Mutations at the interface of a nanobody with a cupin domain

The starting design was a nanobody of 114 residues, modelled against a cupin type-2 domain-containing protein. It sat across several strands of the target and their neighbouring loops, with all three complementarity-determining regions (CDRs) in contact.

Target sequence: MNKENLTKKLKEEGFVNVYEWHDEPDTEYPEHAHKGAAALYILEGGVALDIGDEKIELREGDRFDVPAGKSHTAKVGSTGCIFLVGEMIEGDS

Starting nanobody sequence: DVQLQESGGGLVQAGGSLRLSCAASGSSISSYYVGWWRQAPGKEREFVARIRVGRSPLLADSVKGRFTISIDSAENTLALQMNRLKPEDTAVYYCFAFQFGLYWGQGTQVTVSS

Computed backbone of the complex, before any changes:
Amino acid sequence: MNKENLTKKLKEEGFVNVYEWHDEPDTEYPEHAHKGAAALYILEGGVALDIGDEKIELREGDRFDVPAGKSHTAKVGSTGCIFLVGEMIEGDS
Amino acid sequence: DVQLQESGGGLVQAGGSLRLSCAASGSSISSYYVGWWRQAPGKEREFVARIRVGRSPLLADSVKGRFTISIDSAENTLALQMNRLKPEDTAVYYCFAFQFGLYWGQGTQVTVSS
Repeated sequence: MNKENLTKKLKEEGFVNVYEWHDEPDTEYPEHAHKGAAALYILEGGVALDIGDEKIELREGDRFDVPAGKSHTAKVGSTGCIFLVGEMIEGDS
Repeated sequence: DVQLQESGGGLVQAGGSLRLSCAASGSSISSYYVGWWRQAPGKEREFVARIRVGRSPLLADSVKGRFTISIDSAENTLALQMNRLKPEDTAVYYCFAFQFGLYWGQGTQVTVSS
């Protein structure tokens, strides 16, 4: 599925912000959470998540949705990661 | 959650300079990618620049050589120095922070008159 079709699909699912993000190799995100749910599509490279008691490794072609308010950490792989990100905005617009 | 507040927008003549500032609260920005997007009338939002502590900044091709992004970890702020402004730079400029999701400011208007 190409990026244009993925973007349209995410908007149809209710994600109001859809964008591409390019992370550098070995980027680390400490434990954090978001107000709204986020959909992550891996376009290139990979990222490892610690969420809840699970360790989840995402690679090209994988999708993972981070629930609203769910705390997690992330570490980008040694070749970087390119994601398509969809975000829902929680609360009043 | 991080909260972001932009300042420094305004009206400036073409060729002039303007410095935008973004103050962050609620979290230290040292663990985020931070930066600026802009949205011109009738257009989609456009990436302008980003930076992270310890990393080289990334700027959009359309602003390279004219804009500089910087971060002040001690003050928990970031800045966008905009030089040699063109009417095409007219837009609302949004501060953002990214940590597997985007946090936004409310935006500050920059208007460049010819």

Residues are numbered sequentially along each chain, without an antibody numbering scheme. In CDR3, F96 and F98 lay against target W21, while F100 reached a hydrophobic pocket that included target Y29, L40 and F83. CDR1 laid Y33 against target W21 and Y29, and the arginines of CDR2 made polar contacts between target H22 and E28. All structures and outcomes described here were computed, and none was confirmed by experiment. Each trial mutated the best nanobody so far, called the working design, and was compared with it.

The first trial combined R52->S and G101->N. R52 had hydrogen-bonded to the backbone of target E28, while G101 only grazed target Y19, H34 and E87. The variant was predicted to bind less readily and had no reliable pose. Serine was probably too short to keep the arginine's bond, although either mutation could have been responsible.

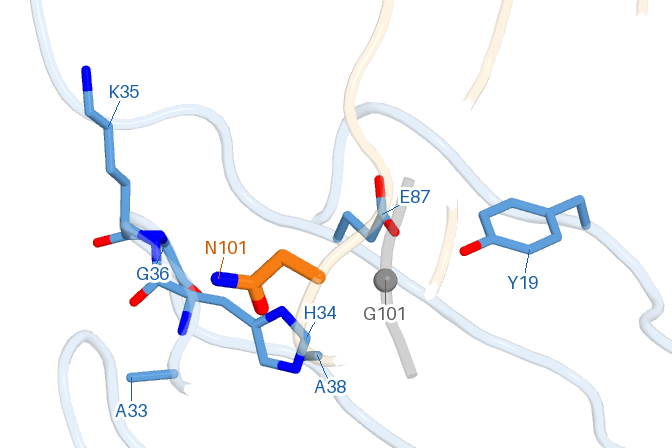
G101->N overlaid on the earlier pose near target Y19, H34 and E87, with the old residue gray, the new one orange and target residues blue. Here and below, any dashes link polar atoms that lie close in one sampled model; the text goes by what most predictions agree on, which may be fewer bonds.

F98->L and F100->S came next. F98 had rested on target Y19, W21 and Y29, and F100 had occupied the pocket. The pair was computed to reduce affinity, and the nanobody could not be placed with confidence. A small polar serine would plausibly leave the pocket unfilled.

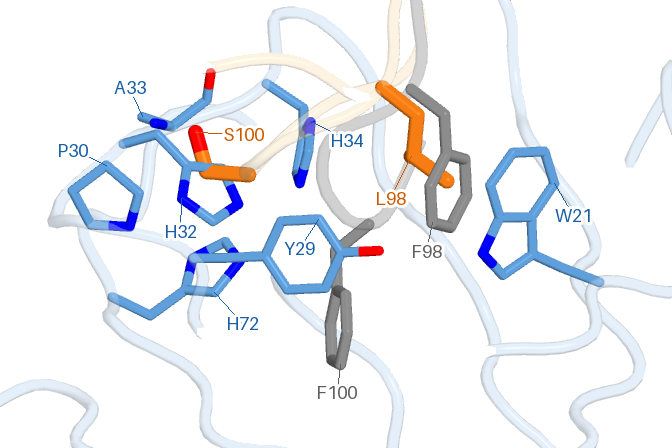
F98->L and F100->S overlaid on the earlier pose near target W21, Y29 and H32.

The third trial paired F98->L, on the same aromatic patch, with Y103->S, where tyrosine had brushed target A33 and H34. The predicted effect was a reduction in binding. Two rings were removed, but without a dependable pose their contributions remained unclear.

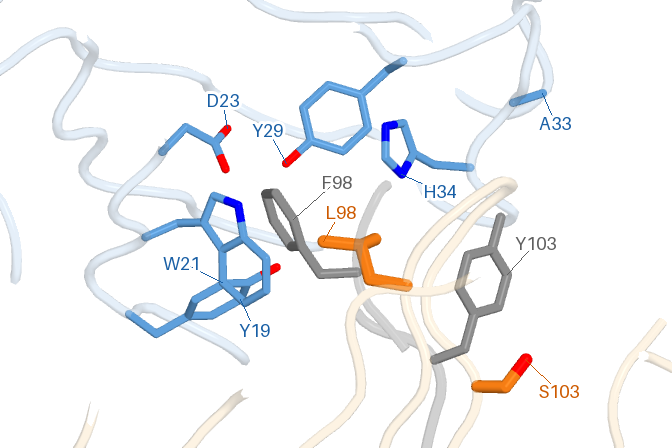
F98->L and Y103->S beside target Y19, W21, Y29, A33 and H34.

F98->S and F100->H again altered the residues on the target's aromatic patch and in its pocket. With both made, the nanobody was expected to bind worse. No trustworthy pose emerged, though both replacements were more polar and probably less suited to these surfaces.

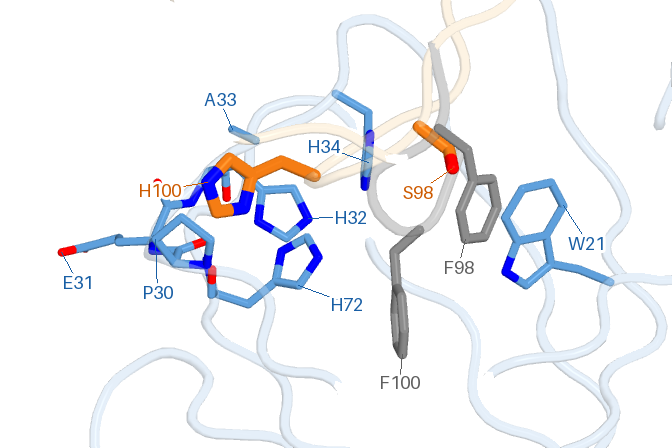
F98->S and F100->H overlaid on the earlier pose near target W21, H32 and H72.

In CDR2, R50->I was combined with R55->K. R50 had lain against target W21 and bonded to the H22 backbone, while R55 had formed a salt bridge with target E24 and a hydrogen bond with T27. This variant was predicted to bind less readily, and its placement was uncertain. Isoleucine cannot form a side-chain hydrogen bond, and lysine keeps the charge with less reach, so either could have mattered.

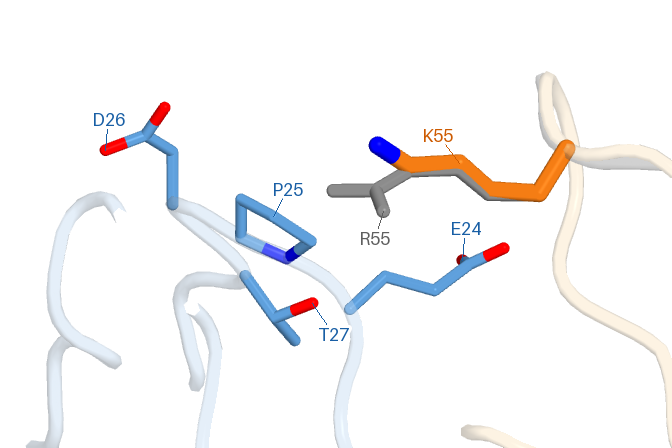
R55->K overlaid on the earlier pose near target E24 and T27.

Q99->Y and G101->N changed both neighbours of the pocket residue. Q99 had contacted target Y29 and H32, bonding to the latter through its backbone, whereas G101 had made only glancing contact. The combination lowered the modelled affinity. It yielded no reliable contacts to explain why.

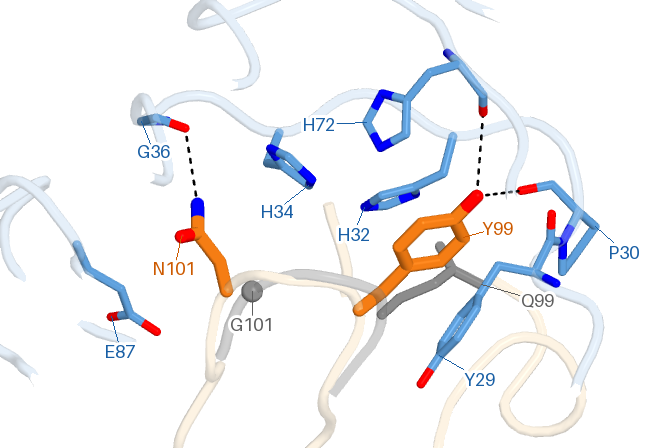
Q99->Y and G101->N beside target Y29, H32, H34 and E87.

The seventh trial made Y33->Q and F96->I. Both old rings had touched target W21, and Y33 had also met target Y29 and hydrogen-bonded to E24 and T27. The computed effect was weaker binding, with no settled pose. Loss of aromatic packing around the tryptophan was a plausible cause.

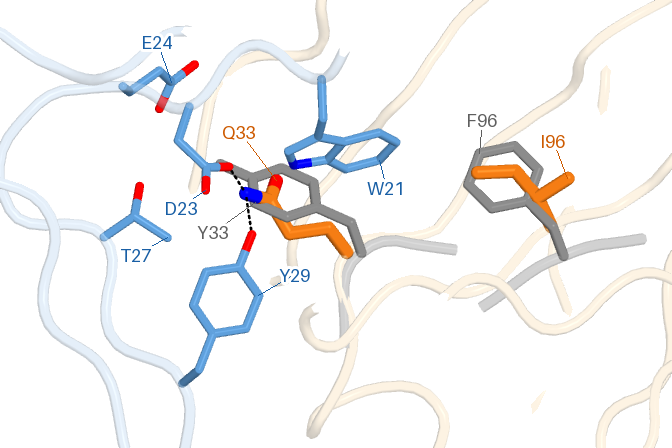
Y33->Q and F96->I beside target W21, E24, T27 and Y29.

R55->G and F96->L replaced the salt-bridge partner of target E24 and a ring lying on target W21. With these mutations, the nanobody was expected to bind worse. Its position was poorly defined, and the loss of either the charge or the ring could have contributed.

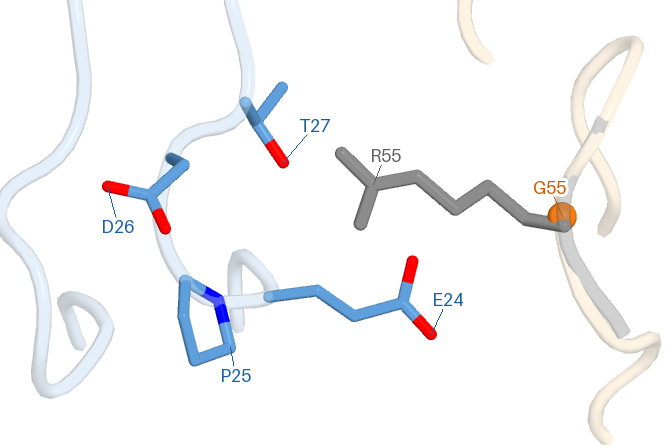
R55->G overlaid on the earlier pose near target E24 and T27.

R52->Q was then paired with F100->H, changing the arginine bonded to the backbone of target E28 and the phenylalanine in the pocket. The variant was predicted to bind less readily and gave no convincing pose. Histidine may have been too polar for the pocket, but its effect was not isolated.

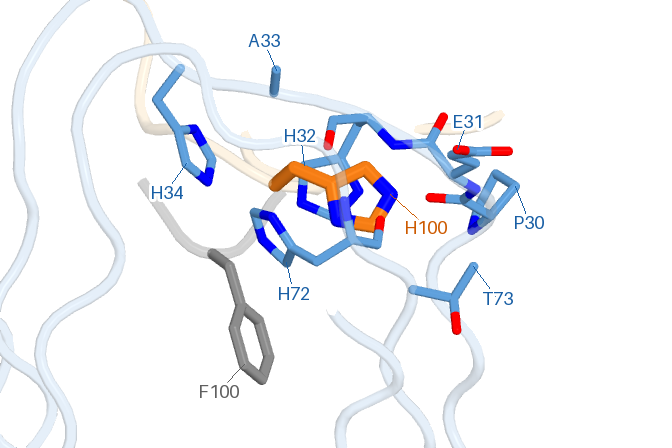
F100->H overlaid on the earlier pose near target H32, H34 and H72.

The tenth trial made F96->L alone, at the contact with target W21. It was computed to be an affinity-reducing change, so the starting sequence remained the working design. Although the pose was uncertain, this single mutation suggested that a flat ring suited the tryptophan better than a branched aliphatic side chain.

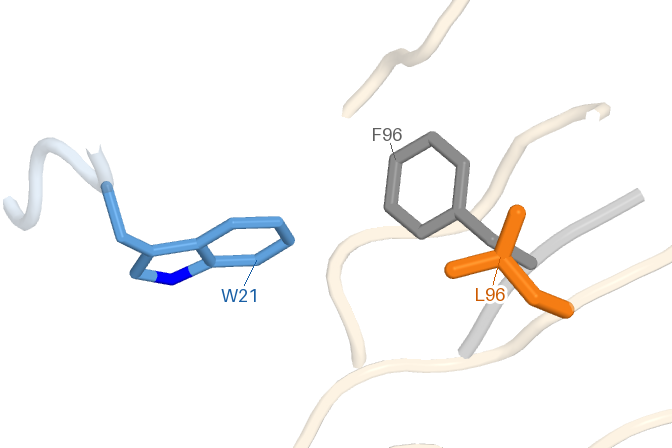
F96->L beside target W21.

S31->D and G101->Y followed. S31 had rested against target P30, and G101 had lain at the edge of contact with target Y19, H34 and E87. The predicted effect on binding was an improvement, and both mutations entered the working design. D31 kept the contact with target P30, while Y101 lay against target H34, K35, G36 and E87 and hydrogen-bonded to the M88 backbone. Elsewhere, F98 gained target V85, R55 lost its bond to target T27, and F100 lost its contact with target V47 and its backbone bond to H34. The tyrosine seemed to fill space that glycine had left empty, although this trial could not separate the two mutations.

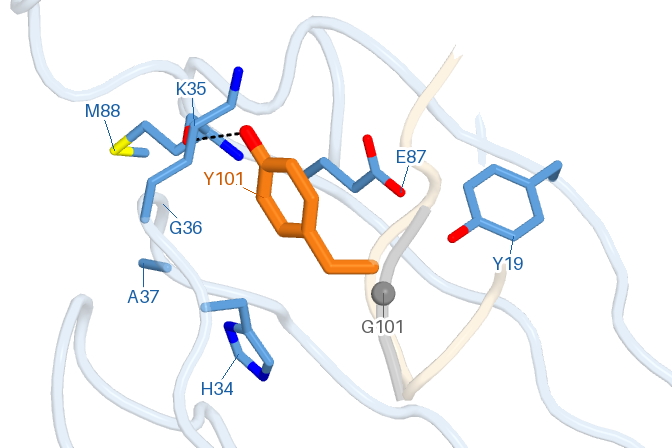
G101->Y beside target H34, K35, G36, E87 and M88.

The next trial combined F100->L and L102->G. F100 had been contacting target Y29, L40, A74 and F83, while L102 had leaned on target Y19 and made backbone hydrogen bonds to Y19 and E87. With both made, the nanobody was expected to bind far better, and the pair was carried forward. L100 still met target Y29, L40 and F83, and G102 kept the backbone bonds. Binder W37 and F96 now reached target Y19, and binder D1 reached target K35. In exchange, Y33 lost its bond to target T27, and R55 lost its packing against target E24 and a bond to the P25 backbone. The smaller side chains may together have let the nanobody settle closer around target Y19.

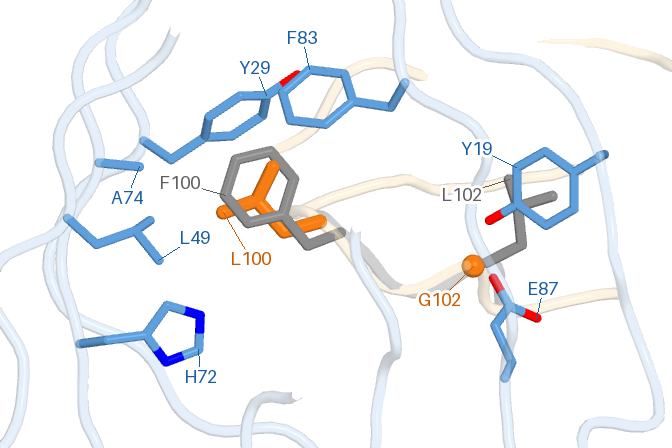
F100->L and L102->G beside target Y19, Y29, A74, F83 and E87.

R50->G and L100->I changed the arginine at target W21 and H22 and the leucine against target Y29, L40 and F83. The variant was predicted to bind far less readily and was set aside. With no reliable pose, the cause could have been the missing arginine, a poor fit of beta-branched isoleucine in the pocket, or both.

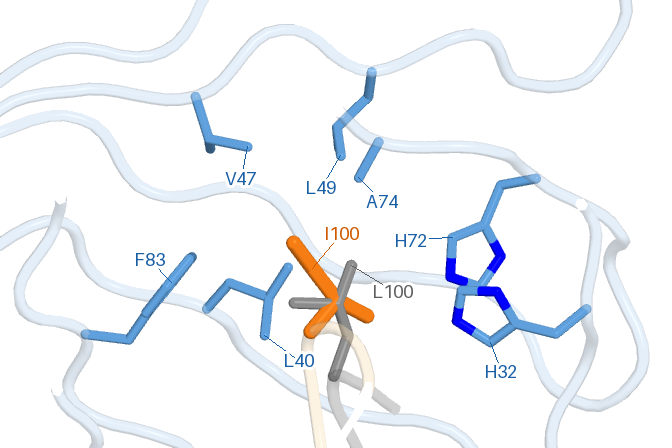
L100->I beside target L40, V47, L49, A74 and F83.

Y33->F removed the hydroxyl from a ring that lay against target W21, T27 and Y29. This was computed to enhance affinity, and it joined the working design. F33 kept the same neighbours, so the contacts did not directly explain the gain. The tyrosine had by then lost its original hydrogen bonds to the target, and removing an unpaired polar group may have made the ring easier to bury.

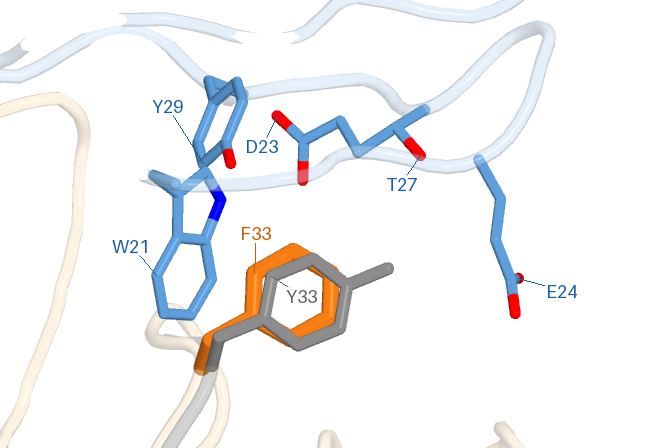
Y33->F beside target W21, T27 and Y29.

D31->Y and F96->Y were tried together. D31 had only skimmed target P30, whereas F96 had contacted target Y19 and W21. The predicted effect was a reduction in binding, and neither was kept. Y31 found no lasting contact, and Y96 retained target W21 but lost Y19. The added hydroxyl at position 96 may have disturbed the packing, although position 31 could also have contributed.

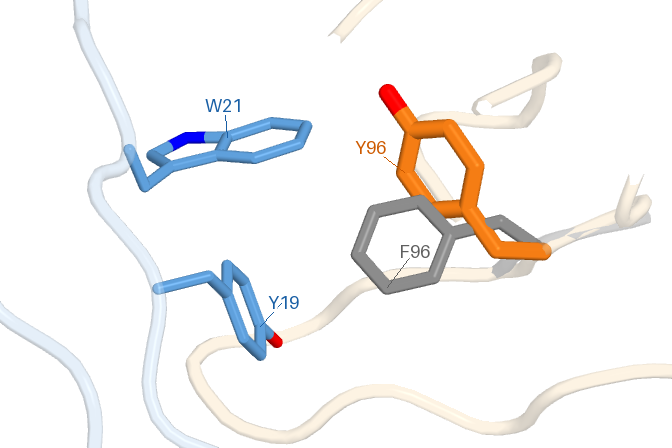
F96->Y beside target Y19 and W21.

S27->N altered a CDR1 residue that had no consistent contact with the target. The nanobody was expected to bind about equally well, and the working design kept its serine. Asparagine also stayed clear of the interface, which probably explained the neutral result.

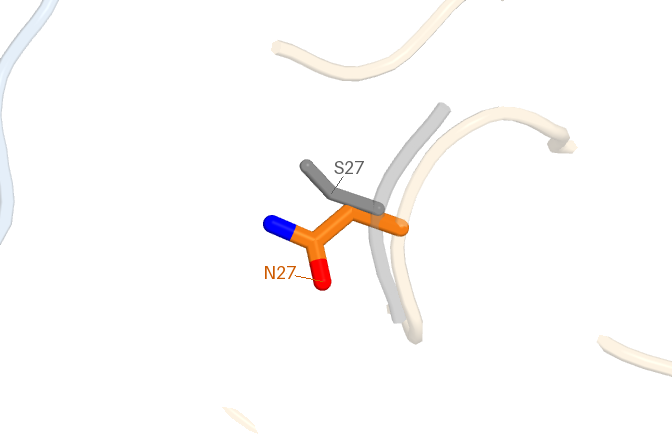
S27->N, with no target residue near enough to be drawn.

Y101->G restored the original glycine where tyrosine had contacted target H34, G36, A37 and E87 and bonded to the M88 backbone. The variant was predicted to bind far less readily, so tyrosine stayed. G101 again made only marginal contact, and new backbone bonds from binder Q99 and L100 to target H34 evidently did not compensate. This reversal isolated the tyrosine's contribution and supported the view that it had driven the earlier gain alongside S31->D.

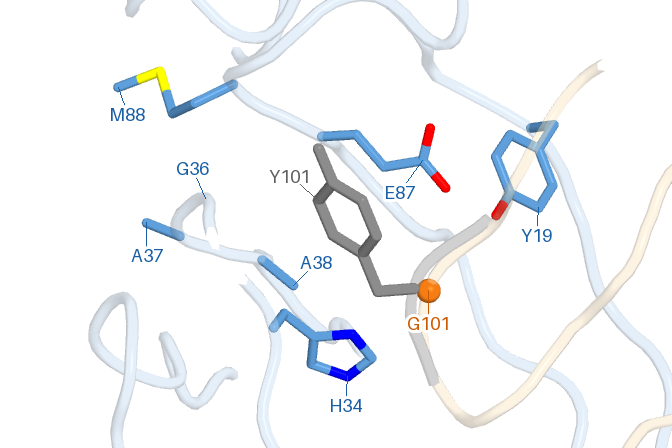
Y101->G beside target H34, G36, A37, E87 and M88.

L100->N put an amide of similar size in place of the leucine touching target Y29 and F83. It sharply reduced the modelled affinity and was not adopted. The pose shifted, leaving N100 outside the pocket, against target K35 and joined to it by a hydrogen bond between backbones. Binder W37 moved from target Y19 to W21, F33 lost target T27, F47 met target H22, and D1 formed a salt bridge with target K35. The pocket probably could not satisfy a buried amide, and the new contacts appeared to be a poor substitute.

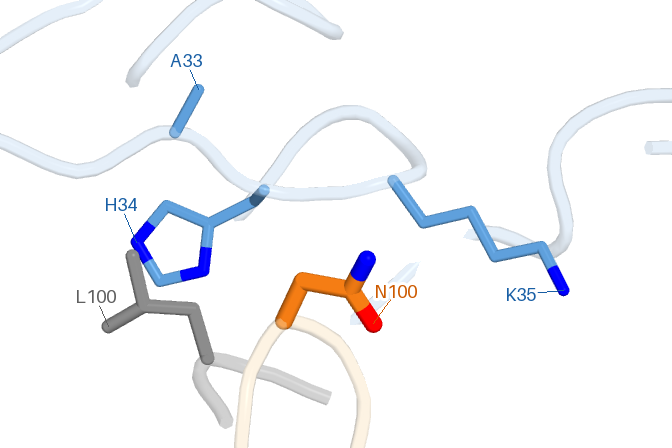
L100->N near target A33, H34 and K35, with the previous binder overlaid on the new pose.

F98->L was then combined with Q99->I. F98 had contacted target Y19, W21, Y29 and V85, and Q99 had lain against target Y29 and H32. The predicted effect was roughly neutral, and the working design was unchanged. L98 kept the aromatic partners but lost target V85, while I99 preserved the packing and moved its backbone bond from target H32 to H34. D31 gained target P30 and L100 gained target A74. Y101 acquired a backbone bond to target H34 but lost its contact with G36 and its bond to M88. These gains and losses may have cancelled. Leucine was thus tolerated at position 98 in this setting, although earlier pairs containing it had fared worse.

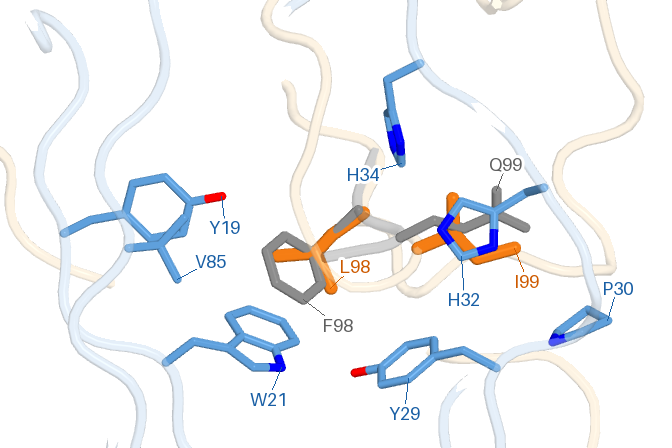
F98->L and Q99->I beside target Y19, W21, Y29, H32, H34 and V85.

The best design overall carried S31->D, Y33->F, F100->L, G101->Y and L102->G. It was predicted to bind far better than the starting design, with moderate confidence in the modelled interface.

Final nanobody sequence: DVQLQESGGGLVQAGGSLRLSCAASGSSISDYFVGWWRQAPGKEREFVARIRVGRSPLLADSVKGRFTISIDSAENTLALQMNRLKPEDTAVYYCFAFQLYGYWGQGTQVTVSS

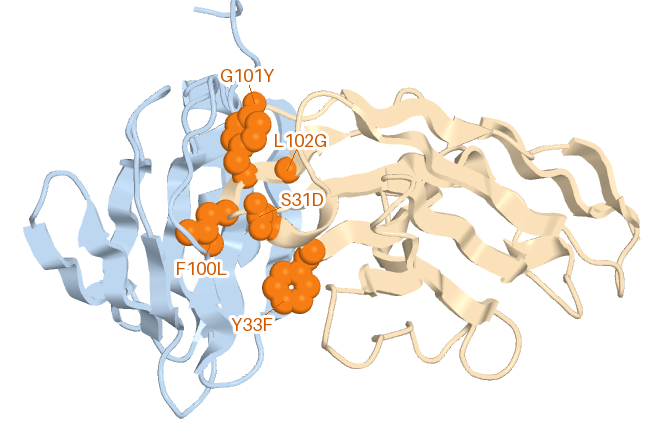
The whole final complex, with the target pale blue, the binder pale orange and side chains that differ from the start shown as orange spheres.

Against this target, the predictions favored an interface carried mainly by CDR3. Binder position 100 called for a hydrophobic side chain against target Y29 and F83, and leucine did best when accompanied by glycine at 102, whose backbone bonded to target Y19 and E87. Position 101 favored tyrosine, spanning the target loop at H34 and reaching the M88 backbone. The target's aromatic patch of Y19, W21 and Y29 was best covered by phenylalanines at binder positions 33 and 96 and a hydrophobic residue at 98, supported by framework W37 and W104. Binder positions 27 and 99 allowed some variation. The predictions argued against a polar residue at 100, glycine at 101 and leucine at 96. They also favored keeping binder R50, R52 and R55 opposite target H22, E28 and E24, respectively, though less certainly, because these arginines were only ever changed alongside another residue.